# Mutating a minibinder against L-2,4-diaminobutyric acid acetyltransferase

The target is L-2,4-diaminobutyric acid acetyltransferase from Actinomycetes.

Target sequence: MIGTIAFRAPRPDEGAQLWELARDSERLDLNTPYAYMLWARDFRETTVVADVDDELVGFVTGFLRPEDPTTLMIWQVAVDESQRGRGIAGRMLDELASRTGAAAVETTITRANEASVRLFASFAERRGAEHTVTDLFAPEHFPGTEGEWEAELLHRIAPLRPEPREETEALDALEEAIR

Starting binder sequence: DDDDFDDEDDANLSEEELEEKFMRRFMIDLNRSIKRIKKKLKKSDEVIEEYKKEGNKKKVKLIKLAQKVLKKRETKLYKAKSKVLKKMKKRKLQ

Predicted structure:
């Protein structure tokens, strides 16, 4: 039996669990536990977690850009390996965009990260939003040895206007009819 | 497929090869989204004809609104595709 998926804001004391999920994913730049503790407490309104049968199996961390508070910047997305392929990452993005009412979503993705590209492209399609990719952080912006860091490209998905109720009904009616 | 995080072969690629792989993958995703919308638009024409035969004017109007929304989404995807193609061309000239 497939477990029930629930989406919610993290509890303030769940930062360590977010850190463990990020560590165990092996696909993220792992930050100190302190960063995840801050997100669980002080950025919980721009953070979403996914539970399956009361087990925390995924998260999205983000923040509203201080220079443009209508833009939600996504920092990290993680889904436990055992739960991948269920659409959990995409649903967390949908939940967070809806909760925040953001007009735009931004994130940075390295060229090698095909999974994240697919995730955000699908999100843009579902929202009917424009998806643009531009240079943001070049390798030389990072500290350390040349070649150590990959460029981070800015993915911007906008506008994220709520569909008018009328248009949502129309799209739902078509989906039902072509079923 | 949206949650598939399986990218193990990239460690052996040069920066230029990674850039090309990225652009090709992004283009593939855009094309898949466009194809999906085109398929829905084609099916929606059939749905409209069915509702017309039933005399269901309300449903015909509703499905036509869905078509309008999908066409708007398709236009945005073509715009994104055009930007990717321009970036690929600029990259090769450098």
């Amino acid at each position: 039996m497939i477990g029930t998926i629930a989406f919610r804001a993290p509890r303030p004391d769940e930062g360590a669990q977010l850190w463990e999920l990020a560590r165990d994913s092996e696909r993220l730049d792992l930050n100190t536990p302190y960063a995840y503790m801050l997100w669980a407490r002080d950025f919980r309104e721009t953070t979403v977690v996914a539970d399956v049968d009361d087990e925390l199996v995924g998260f999205v961390t983000g923040f509203l850009r201080p220079e443009d508070p209508t833009t939600l910047m996504i920092w990290q997305v993680a889904v436990d390996e055992s739960q991948r392929g269920r659409g959990i990452a995409g649903r967390m993005l949908d939940e967070l965009a809806s909760r925040t009412g953001a007009a735009a979503v931004e994130t940075t993705i390295t060229r090698a990260n095909e999974a994240s590209v697919r995730l955000f492209a699908s999100f843009a399609e579902r929202r009917g939003a424009e998806h643009t990719v531009t240079d943001l952080f070049a390798p030389e912006h990072f500290p350390g040895t040349e070649g150590e860091w990959e460029a981070e490209l800015l993915h911007r998905i906008a506008p994220l206007r709520p569909e008018p109720r009328e248009e949502t009904e129309a799209l739902d009616a078509l989906e039902e009819a072509i079923r | 497929d949206d949650d598939d995080f399986d990218d193990e072969d990239d460690a052996n690629l040069s920066e230029e090869e990674l850039e090309e792989k990225f652009m090709r993958r992004f283009m593939i995703d855009l094309n898949r989204s466009i194809k999906r919308i085109k398929k829905k638009l084609k099916k929606s024409d059939e749905v409209i004809e069915e509702y017309k035969k039933e005399g269901n004017k309300k449903k015909v109007k509703l499905i036509k609104l869905a078509q309008k929304v999908l066409k708007k989404r398709e236009t945005k995807l073509y715009k994104a595709k055009s930007k990717v193609l321009k970036k690929m061309k600029k990259r090769k000239l450098q």

All structures and outcomes here are computed predictions, and none was measured.

Trial 1. The binder mutations D29I and K43L together are predicted to improve binding. D29 lies against the target's R118, whereas I29 reaches both R118 and V117, a nonpolar neighbor that plausibly suits isoleucine better than aspartate. L43 keeps the lysine's contact with target I178 without carrying a charge. Elsewhere, binder R73 gains a hydrogen bond to the backbone of target E125. Neither mutation can be credited alone, and both enter the baseline, the best design so far, on which the next trial is built.

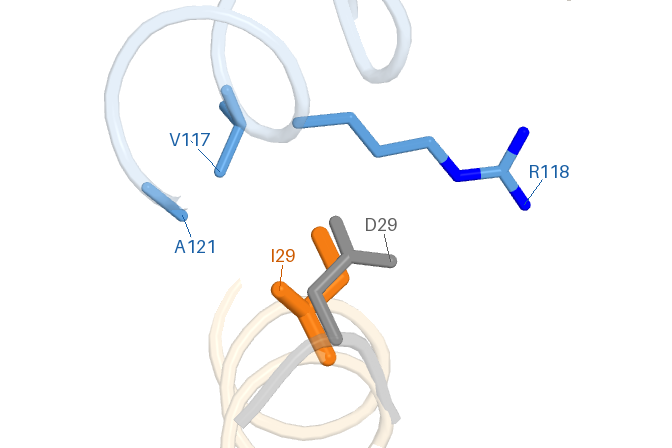
D29I beside target V117, R118 and A121, with the old side chain in gray, the new one in orange and target residues in blue. The close-ups each come from a single predicted structure, whose polar contacts are dashed; the text counts only contacts that most of the models share.

Trial 2. With F5L and E15K, predicted affinity falls, and the baseline stays. Neither phenylalanine nor leucine at loop position 5 holds a lasting contact with the target. In helix 1, E15 only grazes target R111 and P139, and K15 only grazes target E140. These faint contacts do not explain the loss.

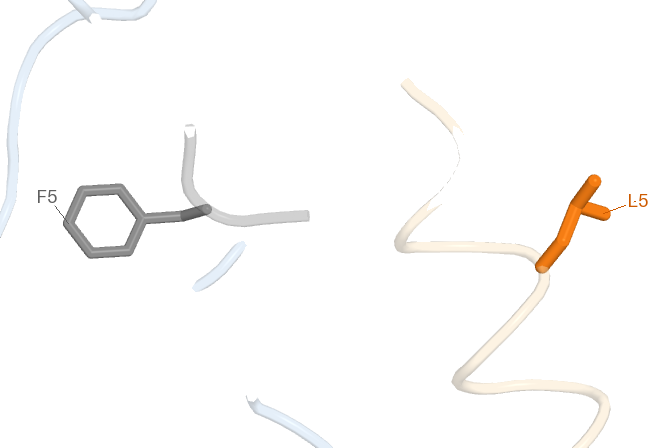
F5L, with the old binder laid onto the new pose and no target residue near enough to draw.

Trial 3. The pair D6N and K40I underperforms in silico and is dropped. Loop position 6 has no stable target partner before or after. In helix 1, K40 forms a salt bridge with target E175, which isoleucine exchanges for packing against L174 and I178. The charge pair may be worth more than the added nonpolar contact, although D6N could also contribute.

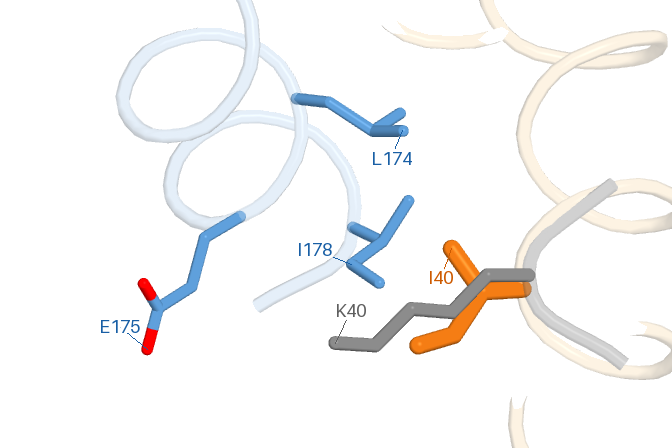
K40I with target L174, E175 and I178.

Trial 4. I29Y is predicted to destabilize the complex, so isoleucine stays. Tyrosine still rests on target V117 and R118, and it adds a hydrogen bond to R118. That bond does not make a better design, perhaps because a long, rigid ring fits this helical surface less well than a compact aliphatic side chain.

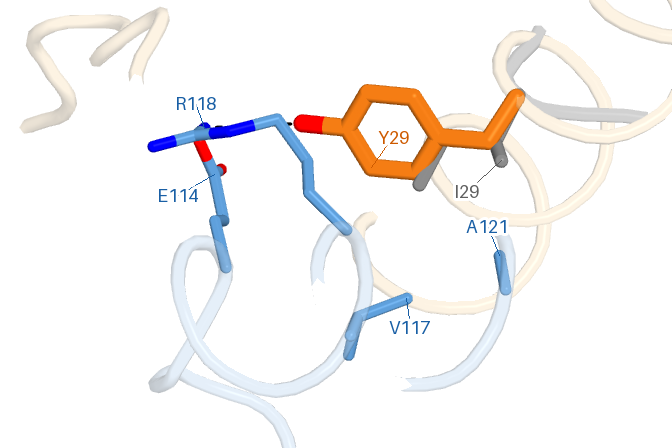
I29Y with target E114, V117, R118 and A121.

Trial 5. Predicted affinity falls with F26W, and the baseline is unchanged. From helix 1, F26 sits against target V117, H131 and V133, where a helix meets a strand. Tryptophan keeps these partners and adds A121, but binder R73 loses its hydrogen bonds to the backbone of target E125 and R126. One reading is that the larger ring gains local contact at the expense of the fit farther along the interface.

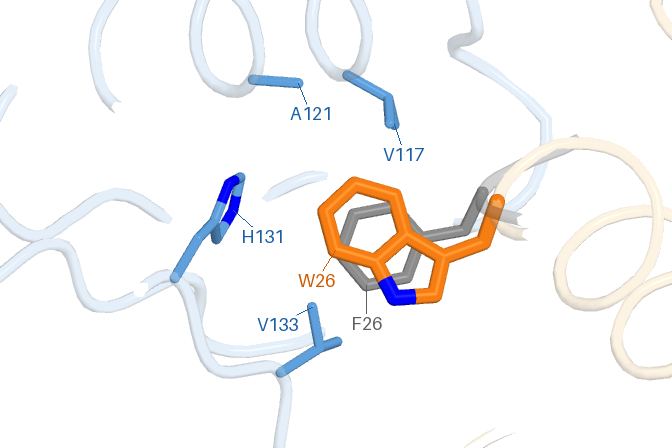
F26W among target V117, A121, H131 and V133.

Trial 6. Combining I29S with K40M is predicted to impair binding severely, and neither is kept. Serine gives up the packing against target V117 and R118 and scarcely reaches A121. Methionine touches target L174 but cannot replace the salt bridge to E175. The binder also shifts on the target, possibly because helix 1 loses two supports at once.

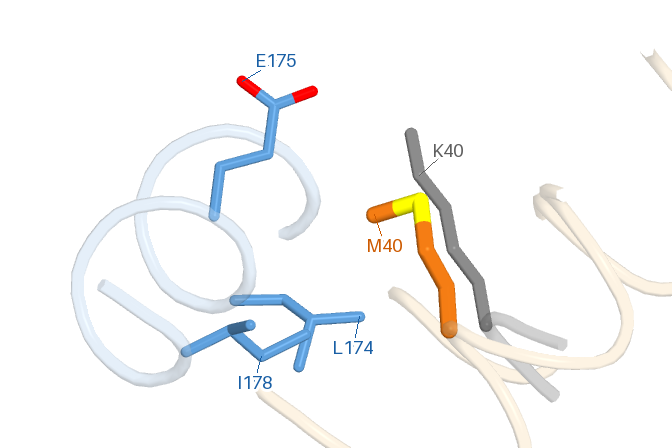
K40M with target L174, E175 and I178.

Trial 7. L62T outperforms the baseline in silico and is carried forward. In helix 2, L62 lies against target A170 and A173, while the smaller threonine contacts only A170. The contacts alone do not account for the gain, though a short side chain might let the two helices settle together more comfortably.

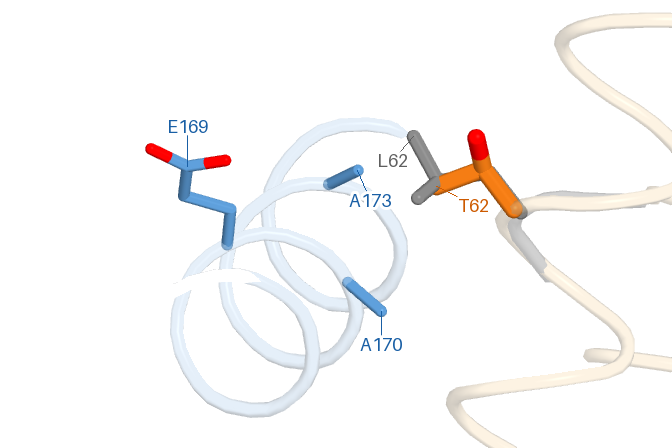
L62T beside target E169, A170 and A173.

Trial 8. When E19F and F22M are made together in helix 1, predicted affinity falls sharply, and both are discarded. E19 packs against target R111 and forms a salt bridge with it, whereas F19 merely brushes D135 and L153. F22 fits among target R111, V117, V133, L153 and H155, and methionine fails to reach V133 and H155. The binder moves, and its E15 also loses a salt bridge to R111. Both the charge pairing and the broad aromatic ring may matter, but this trial cannot separate them.

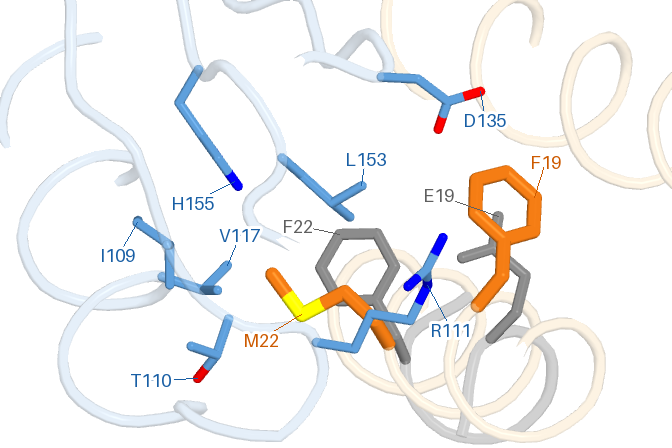
F22M and E19F with nearby target residues, including R111, V117, D135, L153 and H155.

Trial 9. E19F paired with K76A is predicted to impair binding, leaving the baseline as it is. F19 now rests on target L153, again at the cost of the salt bridge to R111. In helix 2, A76 keeps the lysine's contacts with target G128 and A129, loses the one with E130, and removes a positive charge near R161. The lost pairing with R111, shared with trial 8, is a plausible cause.

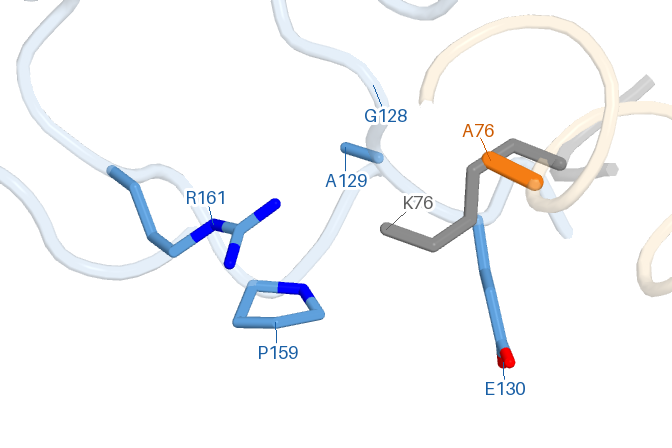
K76A with target G128, A129, E130, P159 and R161.

Trial 10. F22E and K87W are predicted to destabilize the complex greatly and are not retained. Glutamate holds none of the contacts that F22 makes around target V117, V133 and L153. K87 donates a hydrogen bond to the backbone of target V133, while tryptophan finds no lasting partner. The binder changes position. Burying a carboxylate among nonpolar side chains is costly, so F22E is the likelier cause, though it is not tested alone.

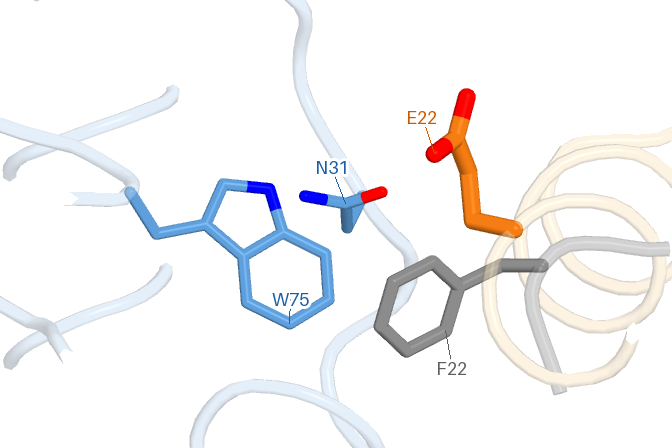
F22E with target N31 and W75, the old binder laid onto the new pose.

Trial 11. F26Y underperforms in silico by a wide margin, so phenylalanine stays. Tyrosine preserves the packing against target V117, H131 and V133 and adds a hydrogen bond to H131, while binder K76 loses contact with target E130. These changes hardly explain so large a drop. Since tryptophan also does worse here, the site may have little tolerance for extra bulk or a polar group on the ring.

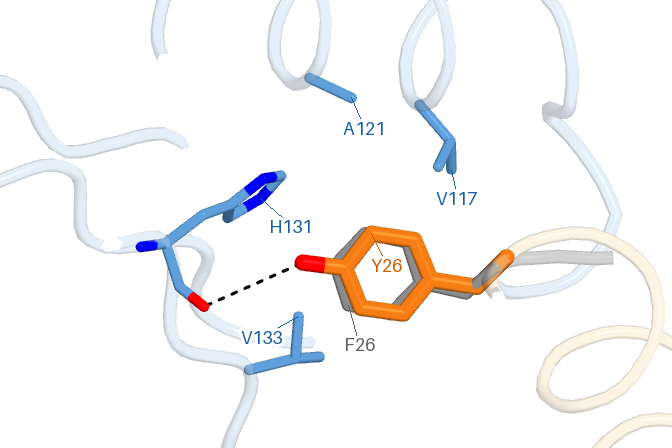
F26Y among target V117, A121, H131 and V133.

Trial 12. With T62E and L65K in helix 2, predicted affinity falls steeply, and the pair is dropped. In the baseline, T62 touches target A170 and L65 lies across E166, E167 and A170. The variant cannot be placed reliably on the target, so its contacts are unknown. Two charged side chains may be poor partners for the small nonpolar patch at A170, but this is tentative.

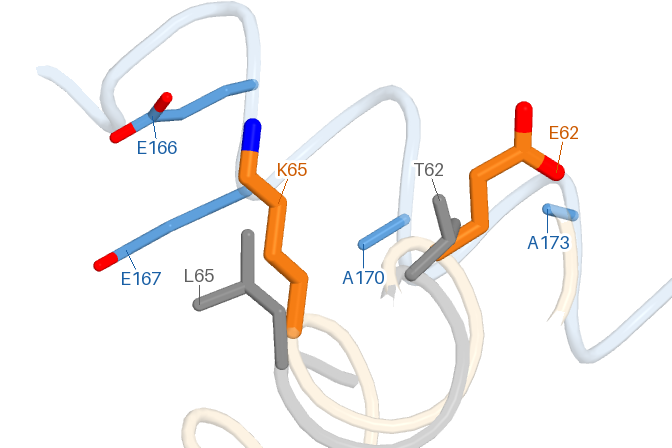
L65K and T62E with target E166, E167, A170 and A173, the variant laid onto the earlier design's pose.

Trial 13. F26Y together with L65K is predicted to impair binding heavily, and the baseline holds. Y26 again hydrogen bonds to target H131. K65 stays against target E166 and A170, gains a salt bridge to E166 and loses contact with E167. Because F26Y alone already causes a large drop, the effect of L65K is unclear, beyond its failure to rescue the design.

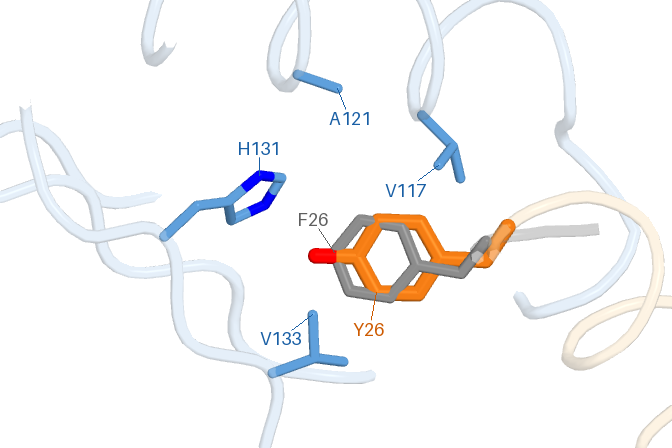
F26Y with target V117, A121, H131 and V133.

Trial 14. The variant carrying I29L and L43K underperforms in silico and is set aside. The partners are unchanged: target V117 and R118 for position 29, and target I178 for position 43, now back to its original lysine. The loss may therefore reflect something finer, such as the branching of isoleucine or the benefit of an uncharged neighbor for I178.

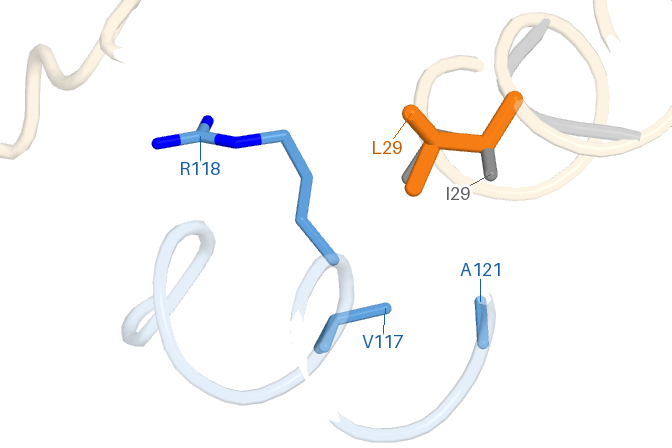
I29L beside target V117, R118 and A121.

Trial 15. R32M and K79H are predicted to destabilize the complex, so neither is adopted. M32 removes a positive charge near target R118 but makes no lasting contact of its own. H79 replaces the lysine's salt bridge to target E130 with a hydrogen bond, while binder K76 picks up a salt bridge to that glutamate. These offsetting changes give no clear reason for the loss.

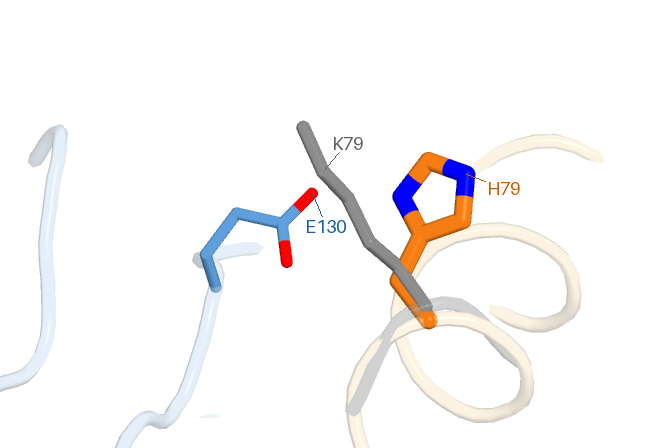
K79H with target E130.

Trial 16. With K72R and K76A in helix 2, predicted affinity rises, and both join the baseline. K72 only skims target E167, whereas R72 forms a salt bridge with it and packs against target R161 despite their like charges. A76 stays against target G128 and A129 and removes the lysine's charge near R161, although binder K79 loses its salt bridge to E130. K76A also appears in the unfavorable pair of trial 9, which suggests that its companion matters, but neither mutation is isolated.

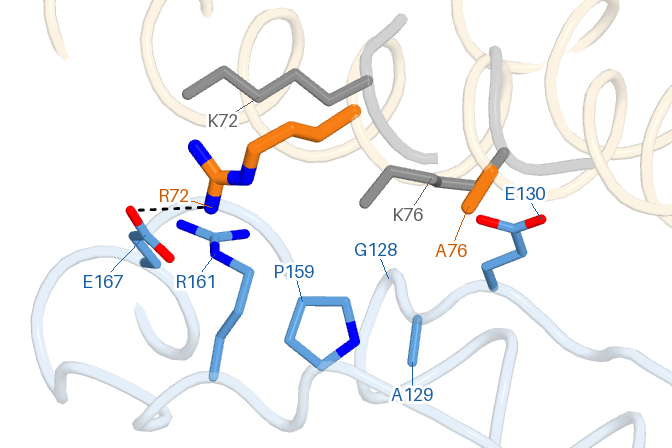
K76A and K72R with target G128, A129, E130, P159, R161 and E167.

The best design overall carries D29I, K43L, L62T, K72R and K76A. It far outperforms the starting binder in silico, and its interface is predicted with confidence.

Final binder sequence: DDDDFDDEDDANLSEEELEEKFMRRFMIILNRSIKRIKKKLKLSDEVIEEYKKEGNKKKVKTIKLAQKVLKRRETALYKAKSKVLKKMKKRKLQ

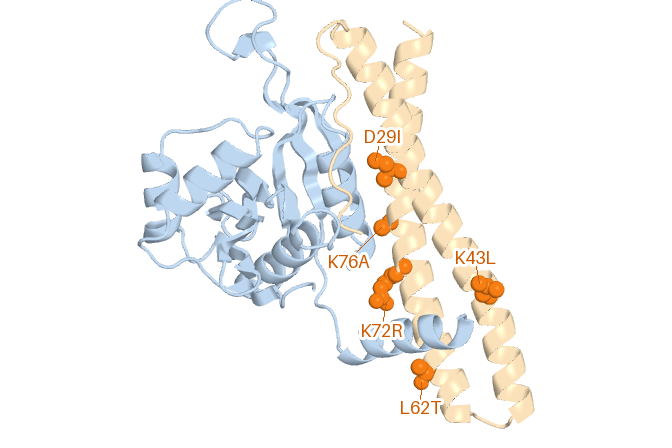
The whole final complex, with the target in pale blue, the binder in pale orange and side chains that differ from the start as orange spheres.

Against this target, the predictions favor a nonpolar core on binder helix 1. Phenylalanines at 22 and 26 cover the patch formed by target V117, H131, V133, L153 and H155, with isoleucine at 29 beside them. Along the target helix from E166 to I178, they favor uncharged side chains: leucine at binder positions 43 and 65, and the smaller threonine at 62.

Around these patches, the favored design pairs opposite charges: binder E19 with target R111, binder K40 with target E175, and binder R72 with target E167, the last accompanied by alanine at 76. The predictions argue most directly against tyrosine or tryptophan at binder position 26 and tyrosine at 29, even though each adds a contact or hydrogen bond. On the weaker evidence of paired mutations, they also disfavor replacing F22, putting charges at both 62 and 65, and trading the salt bridges at 19 or 40 for hydrophobic contact.